# Minibinder mutations at a strand edge of LptC

An exposed β-strand edge offers backbone hydrogen bonds to almost any strand that lines up with it, so a binder needs side chains that single out this particular edge. Here the neighboring surface mixes greasy side chains with charges of both signs. The target is the LPS export ABC transporter periplasmic protein LptC from Microbulbifer sp. GL-2, possibly just one domain of it.

Target sequence: MLFYQDDQQKWRTESRQGAAYNRGERIVLSGDVEIDELPSPGGIKLQTPSITILPDKEFAETDRVVTISSGPNQTKGKGMRVYLDKDRVEILSDVKSNYDPD

Starting 80-residue minibinder: MIKDTILELHLFRAKGKRILIALLTFIYEDGTSSADLYYQVFDPNKKEYVLDEEKSRYYSDDEMELAYKDIEAKKKEANQ

Co-folded model of the target and the binder:
Amino acid sequence: MLFYQDDQQKWRTESRQGAAYNRGERIVLSGDVEIDELPSPGGIKLQTPSITILPDKEFAETDRVVTISSGPNQTKGKGMRVYLDKDRVEILSDVKSNYDPD
Amino acid sequence: MIKDTILELHLFRAKGKRILIALLTFIYEDGTSSADLYYQVFDPNKKEYVLDEEKSRYYSDDEMELAYKDIEAKKKEANQ
């Protein structure tokens, strides 16, 4: 029997401010937003000033600057869309990638 | 006033259903907390998650441990 661990995903987000609208259909987080894919290590970390999360659509977006980290790799950009159901993150513009071994 | 906000998304599949539990926790400046649990089940006909209001609830400061116990119980129930 094979266990499919990728059928279970957990994300944890911290921010200074947040608001939930329409019974949690739309959640707006702002103020040093940090999003972590669990379990660590090796999970994706995302940082942005503000992000809107639509849990029922497995979707999140921001038009603010973003920094995405995975191990020593770091990608920066402006604007982002996250499609959790596809394990996909799109950075909309100004993409710069760096290798940060520290 | 809110000091910190934590959102946890738990996505999983159970018996052919796609389930998303969102736990939104607010930590206030006086050190108390509150949380909202949103239990959502994917409806393949609508191609979207639909809120299950009976499995969703609000938690006050003295119920925060219960919120995490409820998440684990709901995951266990869904897989049975």
């Amino acid at each position: 029997m094979l266990f499919y661990q990728d059928d279970q995903q957990k994300w944890r987000t911290e921010s200074r401010q947040g608001a939930a609208y329409n019974r949690g259909e739309r959640i707006v987080l702002s103020g040093d937003v940090e999003i972590d894919e669990l379990p660590s290590p090796g999970g994706i970390k995302l940082q942005t000033p503000s992000i809107t999360i639509l849990p029922d659509k497995e979707f999140a977006e921001t038009d603010r600057v973003v920094t995405i980290s995975s191990g020593p790799n770091q990608t920066k950009g402006k604007g982002m869309r996250v499609y959790l159901d596809k394990d996909r993150v799109e950075i909309l513009s100004d993409v710069k990638s760096n290798y940060d071994p520290d | 006033m809110i000091k910190d906000t934590i959102l946890e998304l738990h996505l999983f599949r159970a018996k052919g259903k796609r389930i998303l539990i969102a736990l939104l926790t607010f930590i206030y400046e006086d050190g108390t907390s509150s949380a909202d649990l949103y239990y959502q089940v994917f409806d393949p006909n609508k191609k979207e998650y639909v809120l299950d209001e009976e499995k969703s609830r609000y938690y006050s400061d003295d119920e925060m441990e219960l919120a995490y116990k409820d998440i684990e119980a709901k995951k266990k129930e869904a897989n049975q």

Nothing is measured in the lab: every structure and outcome comes from computational prediction. At the start, binder T5, L7, L9 and L11 in the first strand pair with target S15, T13, W11 and Q9, while other strands reach target R23, P55 and E58. Each trial mutates the parent, meaning the best design so far.

## L11I

If L11I is tested, it is predicted to come out ahead of the parent. This first-strand position keeps its backbone hydrogen bond with target Q9 but loses its packing against Q9 and E58, and binder E48 loses a salt bridge to target K57. These losses do not explain the gain, though isoleucine's β-branched shape may steady the strand. I11 is carried forward.

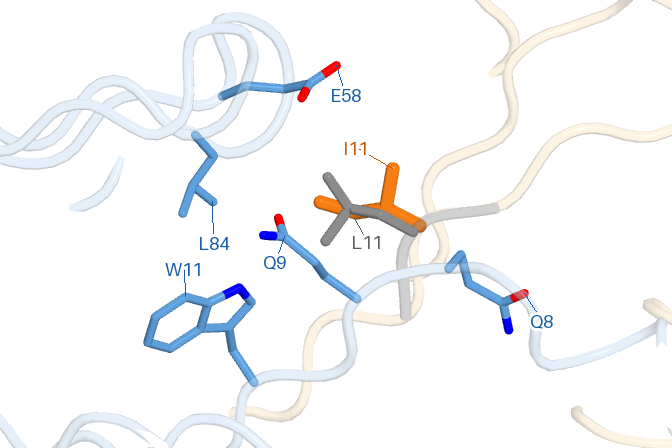
L11I near target Q9, W11 and E58, with the old side chain gray, the new one orange and target residues blue. In every panel, a dashed line is a polar contact in that particular model; the text goes by what most predictions agree on, which may be fewer bonds.

## A14Y/Q40N

Between A14Y/Q40N and the parent, the predicted binding advantage goes to the variant. Position 14, in the first strand, has no steady target contact as either residue. In the third strand, Q40 packs against target D56, which the shorter asparagine only grazes, and binder A22 gains contact with target P55. Neither mutation can be credited alone, and both are kept.

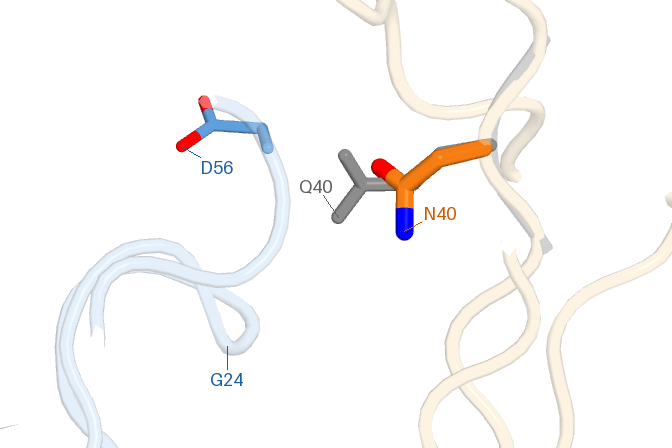
Q40N with target G24 and D56.

## T5K

With T5K, the binder is expected to bind less avidly. In the first strand, T5 pairs with target S15, packs against Q17 and G18, and hydrogen-bonds to the G18 backbone. Lysine instead lies against target V95 in a different pose, suggesting that a long chain cannot replace threonine's compact fit. The parent stays.

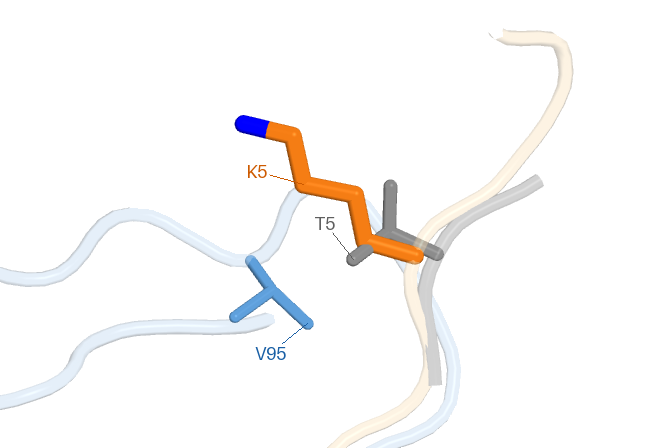
T5K with target V95.

## R18Y

R18Y should finish far behind the parent, by prediction, and is dropped. Second-strand R18 only brushes target E58 in the parent, yet tyrosine leaves the model without a reliable pose. So light a contact explains little, although the starting design's salt bridge between these residues suggests that the charge matters.

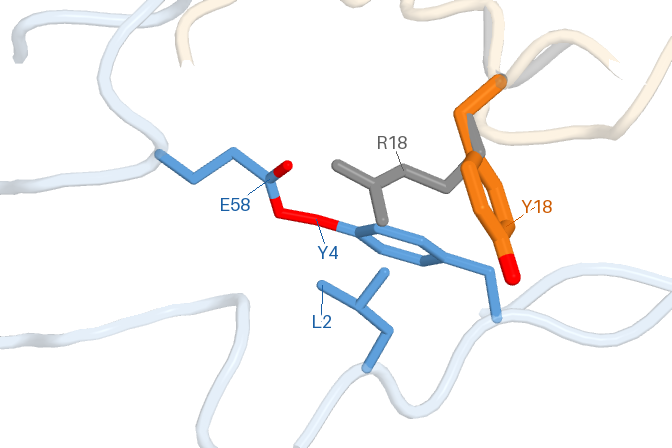
R18Y with target L2, Y4 and E58.

## Y49K

Against Y49K, the parent has the computed advantage and is retained. Y49, in the fourth strand, packs against target D56 and E58 and hydrogen-bonds to E58. Lysine might seem suited to these acids, but it makes no steady contact. The pose shifts, parting binder A22 from target P55 and binder L51 from target R23. The ring's broad surface probably matters more than an opposite charge.

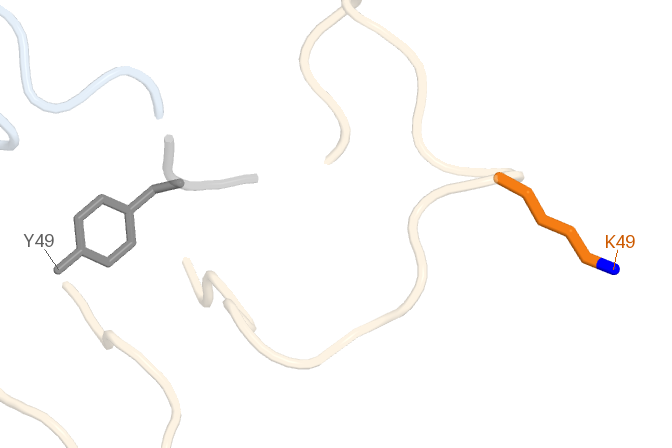
Close-up of the binder mutation Y49K.

## Y38S

With Y38S, predicted binding is much weaker, so the parent stands. Third-strand Y38 rests on target loop residues R23 and G24, whereas the serine variant has no dependable placement. Serine retains a hydroxyl but is probably too small to cover the loop.

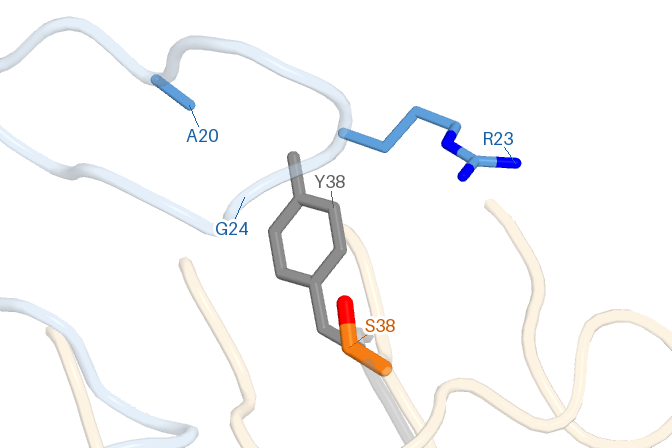
Y38S with target A20, R23 and G24.

## Y38W

If Y38W is tested, it is expected to beat the parent. Tryptophan preserves the packing on target R23 and G24, extends it to A20, and hydrogen-bonds to the R23 backbone. The larger ring and its NH donor appear to suit this loop, where glycine leaves the main chain accessible. W38 joins the parent.

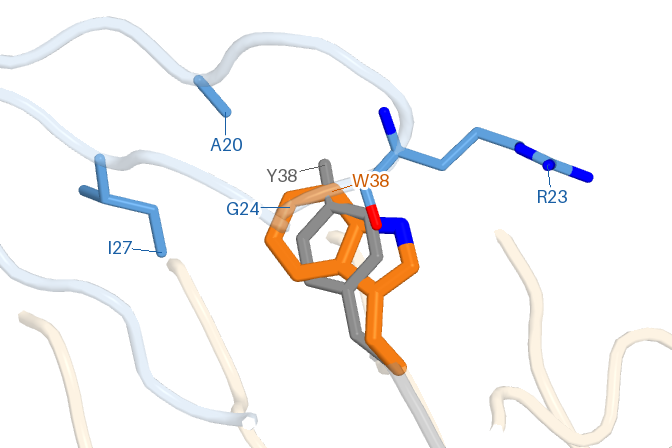
Y38W with target A20, R23, G24 and I27.

## L7Y

L7Y versus the parent gives a large predicted advantage to the parent, which stays. First-strand L7 pairs with target T13 and packs into the hydrophobic cluster of I27, L29 and I53. With tyrosine the binder docks differently, meeting target T75, I91 and V95 and pairing with I91. The original cluster probably cannot accommodate a larger ring with a polar tip.

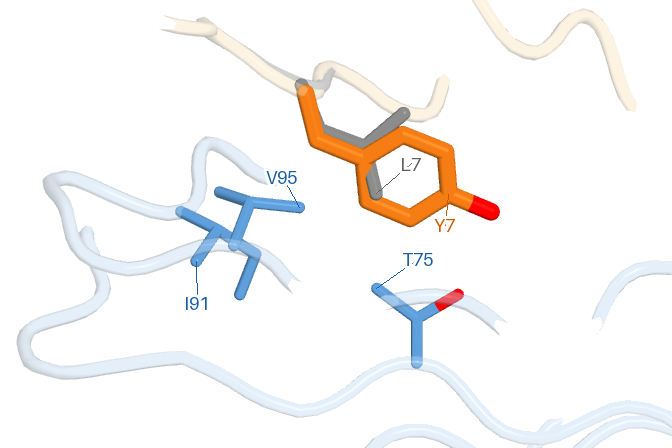
L7Y with target T75, I91 and V95.

## W38H

The W38H binder is modelled to bind far less avidly and is set aside. In place of tryptophan's contacts with target A20, R23 and G24, there is no trustworthy pose. Histidine also has a ring NH, so a donor alone seems insufficient. The order at this third-strand position, tryptophan above tyrosine above histidine and serine, points to ring area.

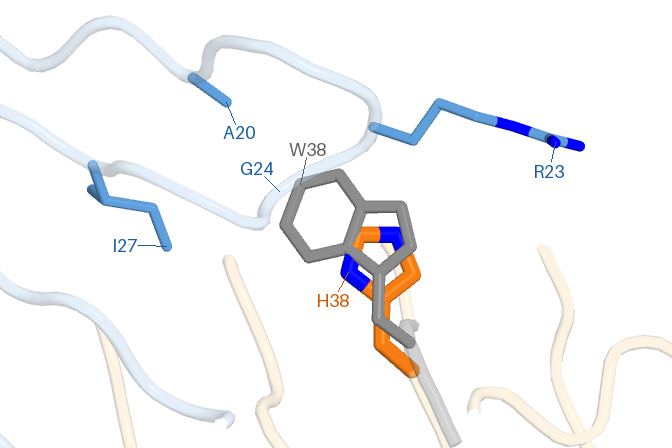
W38H with target A20, R23, G24 and I27.

## A78Y

A78Y is predicted to trail the parent by a wide margin and is discarded. A78, in the binder's helix, has no steady target contact, yet the variant cannot be placed with confidence. The contacts offer no explanation; the bulky ring may disturb the binder's own packing.

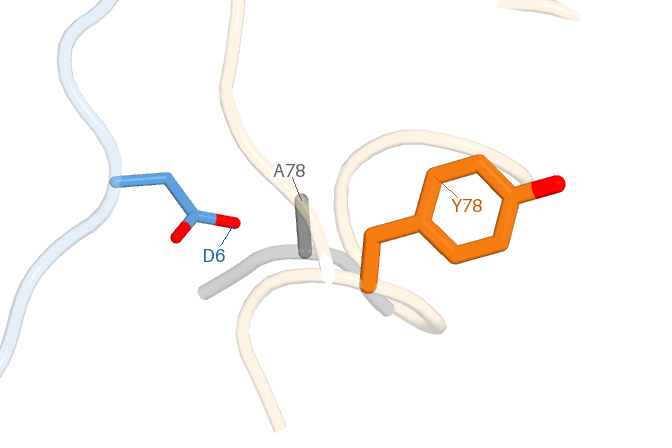
A78Y with target D6.

## A22R

In predicted binding, A22R cedes the advantage to the parent and is not kept. Second-strand A22 sits against target P55, while arginine just grazes target T75 in another pose. A long, charged side chain is probably a poor match for the nonpolar proline ring.

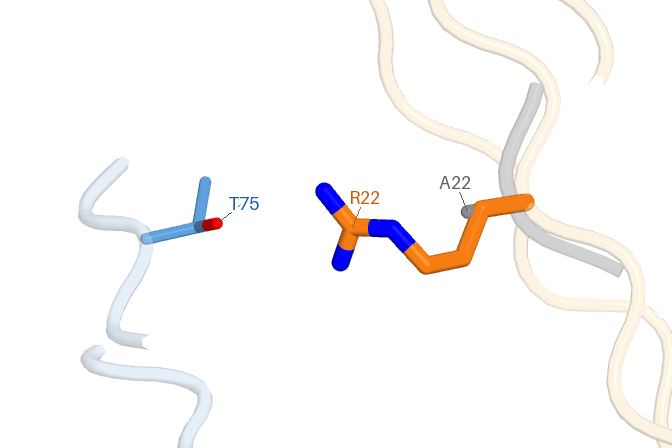
A22R with target T75.

## L20K

With L20K, expected binding falls sharply, leaving the parent in place. L20, also in the second strand, packs against target P55 and E58, and lysine yields no credible pose. Despite the nearby acid, this spot seems to call for a hydrophobic side chain.

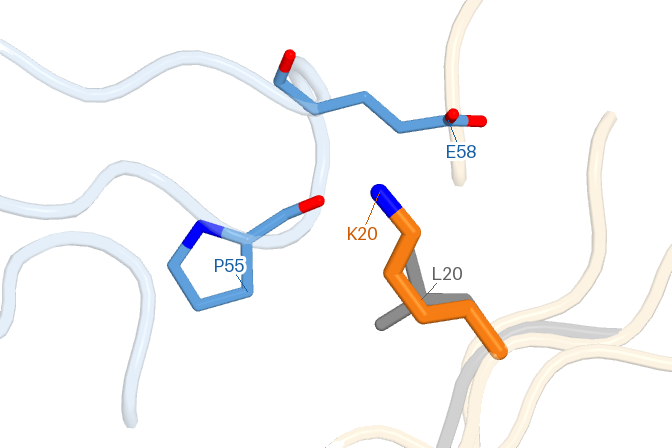
L20K with target P55 and E58.

## Y49F

If Y49F is tested, it is predicted to come out level with the parent. Phenylalanine gives up the hydrogen bond to target E58 but still packs against D56 and E58, and binder E8 gains contact with target K10. Together with Y49K, this suggests that the ring does the work at this fourth-strand position. Y49 is retained.

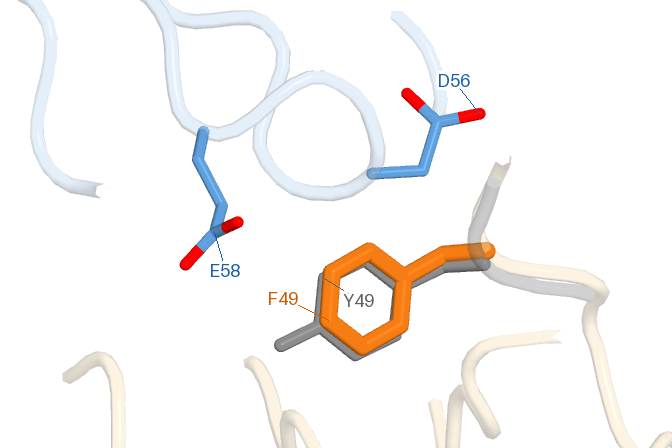
Y49F with target D56 and E58.

## I2V

I2V against the parent is a computed tie, so I2 remains. From the binder's N-terminal loop, isoleucine skims target R16, Q17 and G18, and valine skims only R16. Such glancing contacts appear to contribute little.

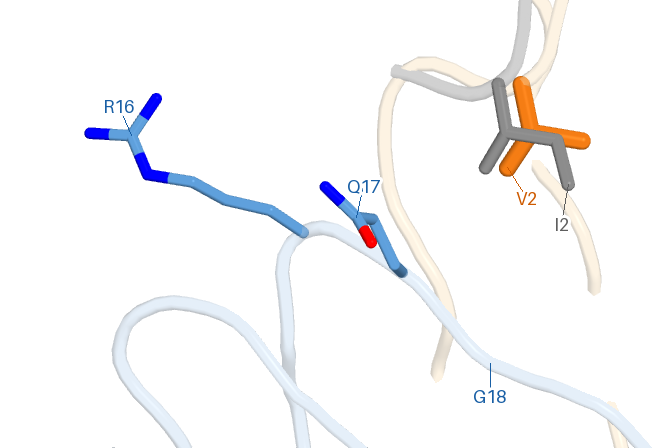
I2V with target R16, Q17 and G18.

## T5Q

T5Q is expected to make binding much less avid and is not adopted. Threonine's first-strand contacts with target S15 and G18 give way to a different pose, with glutamine against target V95, as lysine was. Because glutamine is neutral, length or the loss of β-branching is a likelier shared cause than charge.

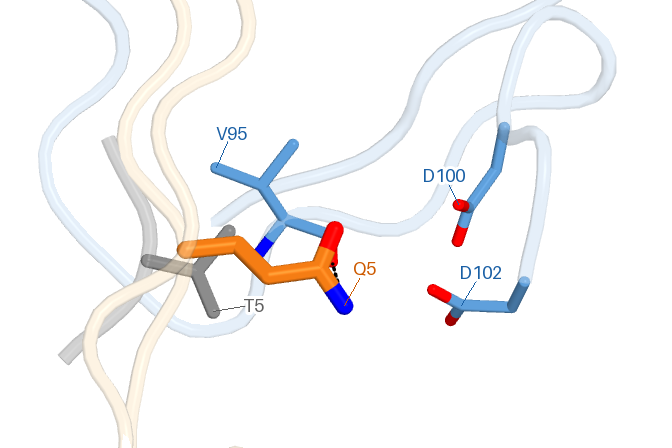
T5Q with target V95, D100 and D102.

## H10Y

H10Y should run even with the parent, according to the model, and H10 stays. In the first strand, histidine hardly reaches target Q9, while tyrosine packs against target K10. Binder E8 gains contact with target R12, but binder L24 loses target I27, so the changes may cancel.

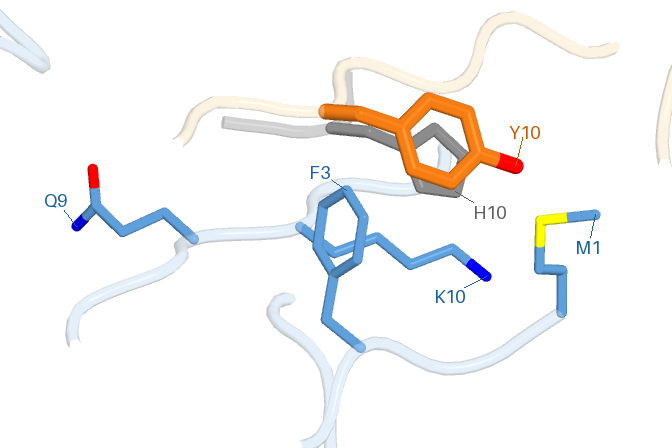
H10Y with target M1, F3, Q9 and K10.

## I11G/W38Y

Compared with I11G/W38Y, the parent holds a large predicted advantage and is kept. G11 still pairs with target Q9 but loses the packing that I11 makes there in this parent. Y38 loses target A20 and the hydrogen bond to R23. Binder L9 and L20 lose target P55 and E58 respectively, although binder E48 regains its salt bridge to target K57. The earlier Y38W result implies some cost from the reversal; flexible glycine may add to it but is not tested alone.

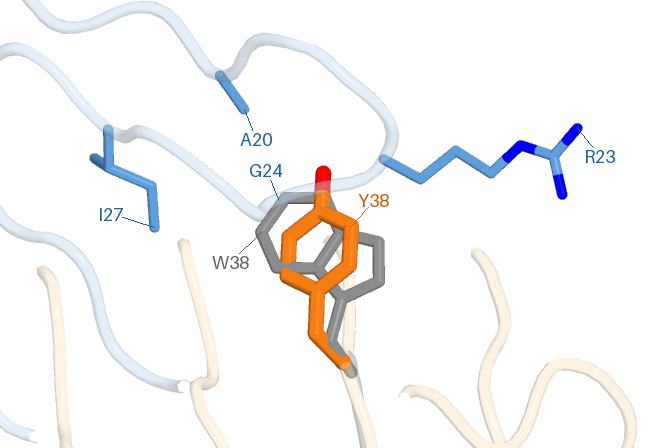
W38Y with target A20, R23, G24 and I27.

## K75E

With K75E, the binder is predicted to bind more avidly. In the helix, K75 makes only slight contact with target Q8, whereas glutamate forms a salt bridge with target K10. Binder R13 also gains a salt bridge with target D7. The reversal plausibly replaces a like charge near K10 with an attractive one, and E75 is carried forward.

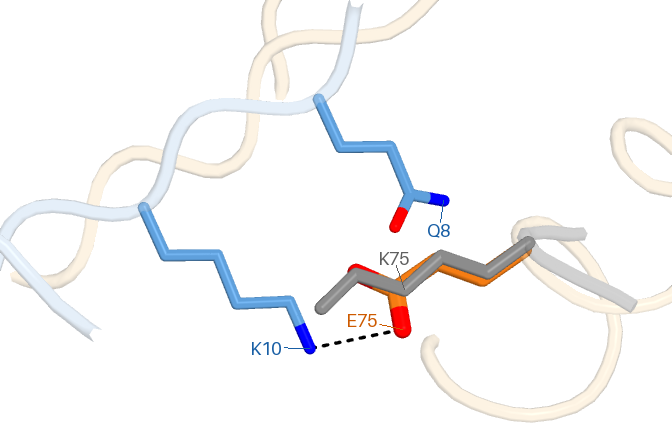
K75E with target Q8 and K10.

## The resulting design

The best design overall is L11I/A14Y/Y38W/Q40N/K75E. It is predicted to bind far better than the starting design, with a confidently modelled interface.

Final sequence: MIKDTILELHIFRYKGKRILIALLTFIYEDGTSSADLWYNVFDPNKKEYVLDEEKSRYYSDDEMELAYKDIEAKEKEANQ

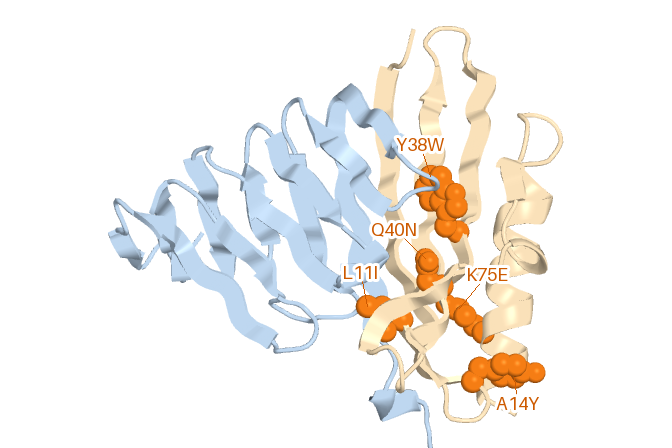
The whole final complex, with the target pale blue, the binder pale orange and side chains that differ from the start as orange spheres.

## What this target wants

The predictions favor a binder strand paired with target Q9, W11, T13 and S15. Along that strand, they prefer compact threonine at binder position 5, leucine at 7 for the target's I27, L29 and I53 cluster, and isoleucine at 11. Target P55 is best met by nonpolar binder L20 and A22.

Broad aromatic rings are favored on either side: tryptophan at binder 38 for target A20, R23 and G24, and tyrosine or phenylalanine at binder 49 for target D56 and E58. Charge helps where it finds a partner, as with binder E75 and target K10, or binder R18 and target E58. Binder positions 2 and 10 tolerate the substitutions tried.

The predictions argue against long side chains at binder 5, tyrosine at 7, 18 or 78, and serine or histidine at 38. They also disfavor positive charges in place of the packing residues at 20, 22 and 49, even with target acids close by.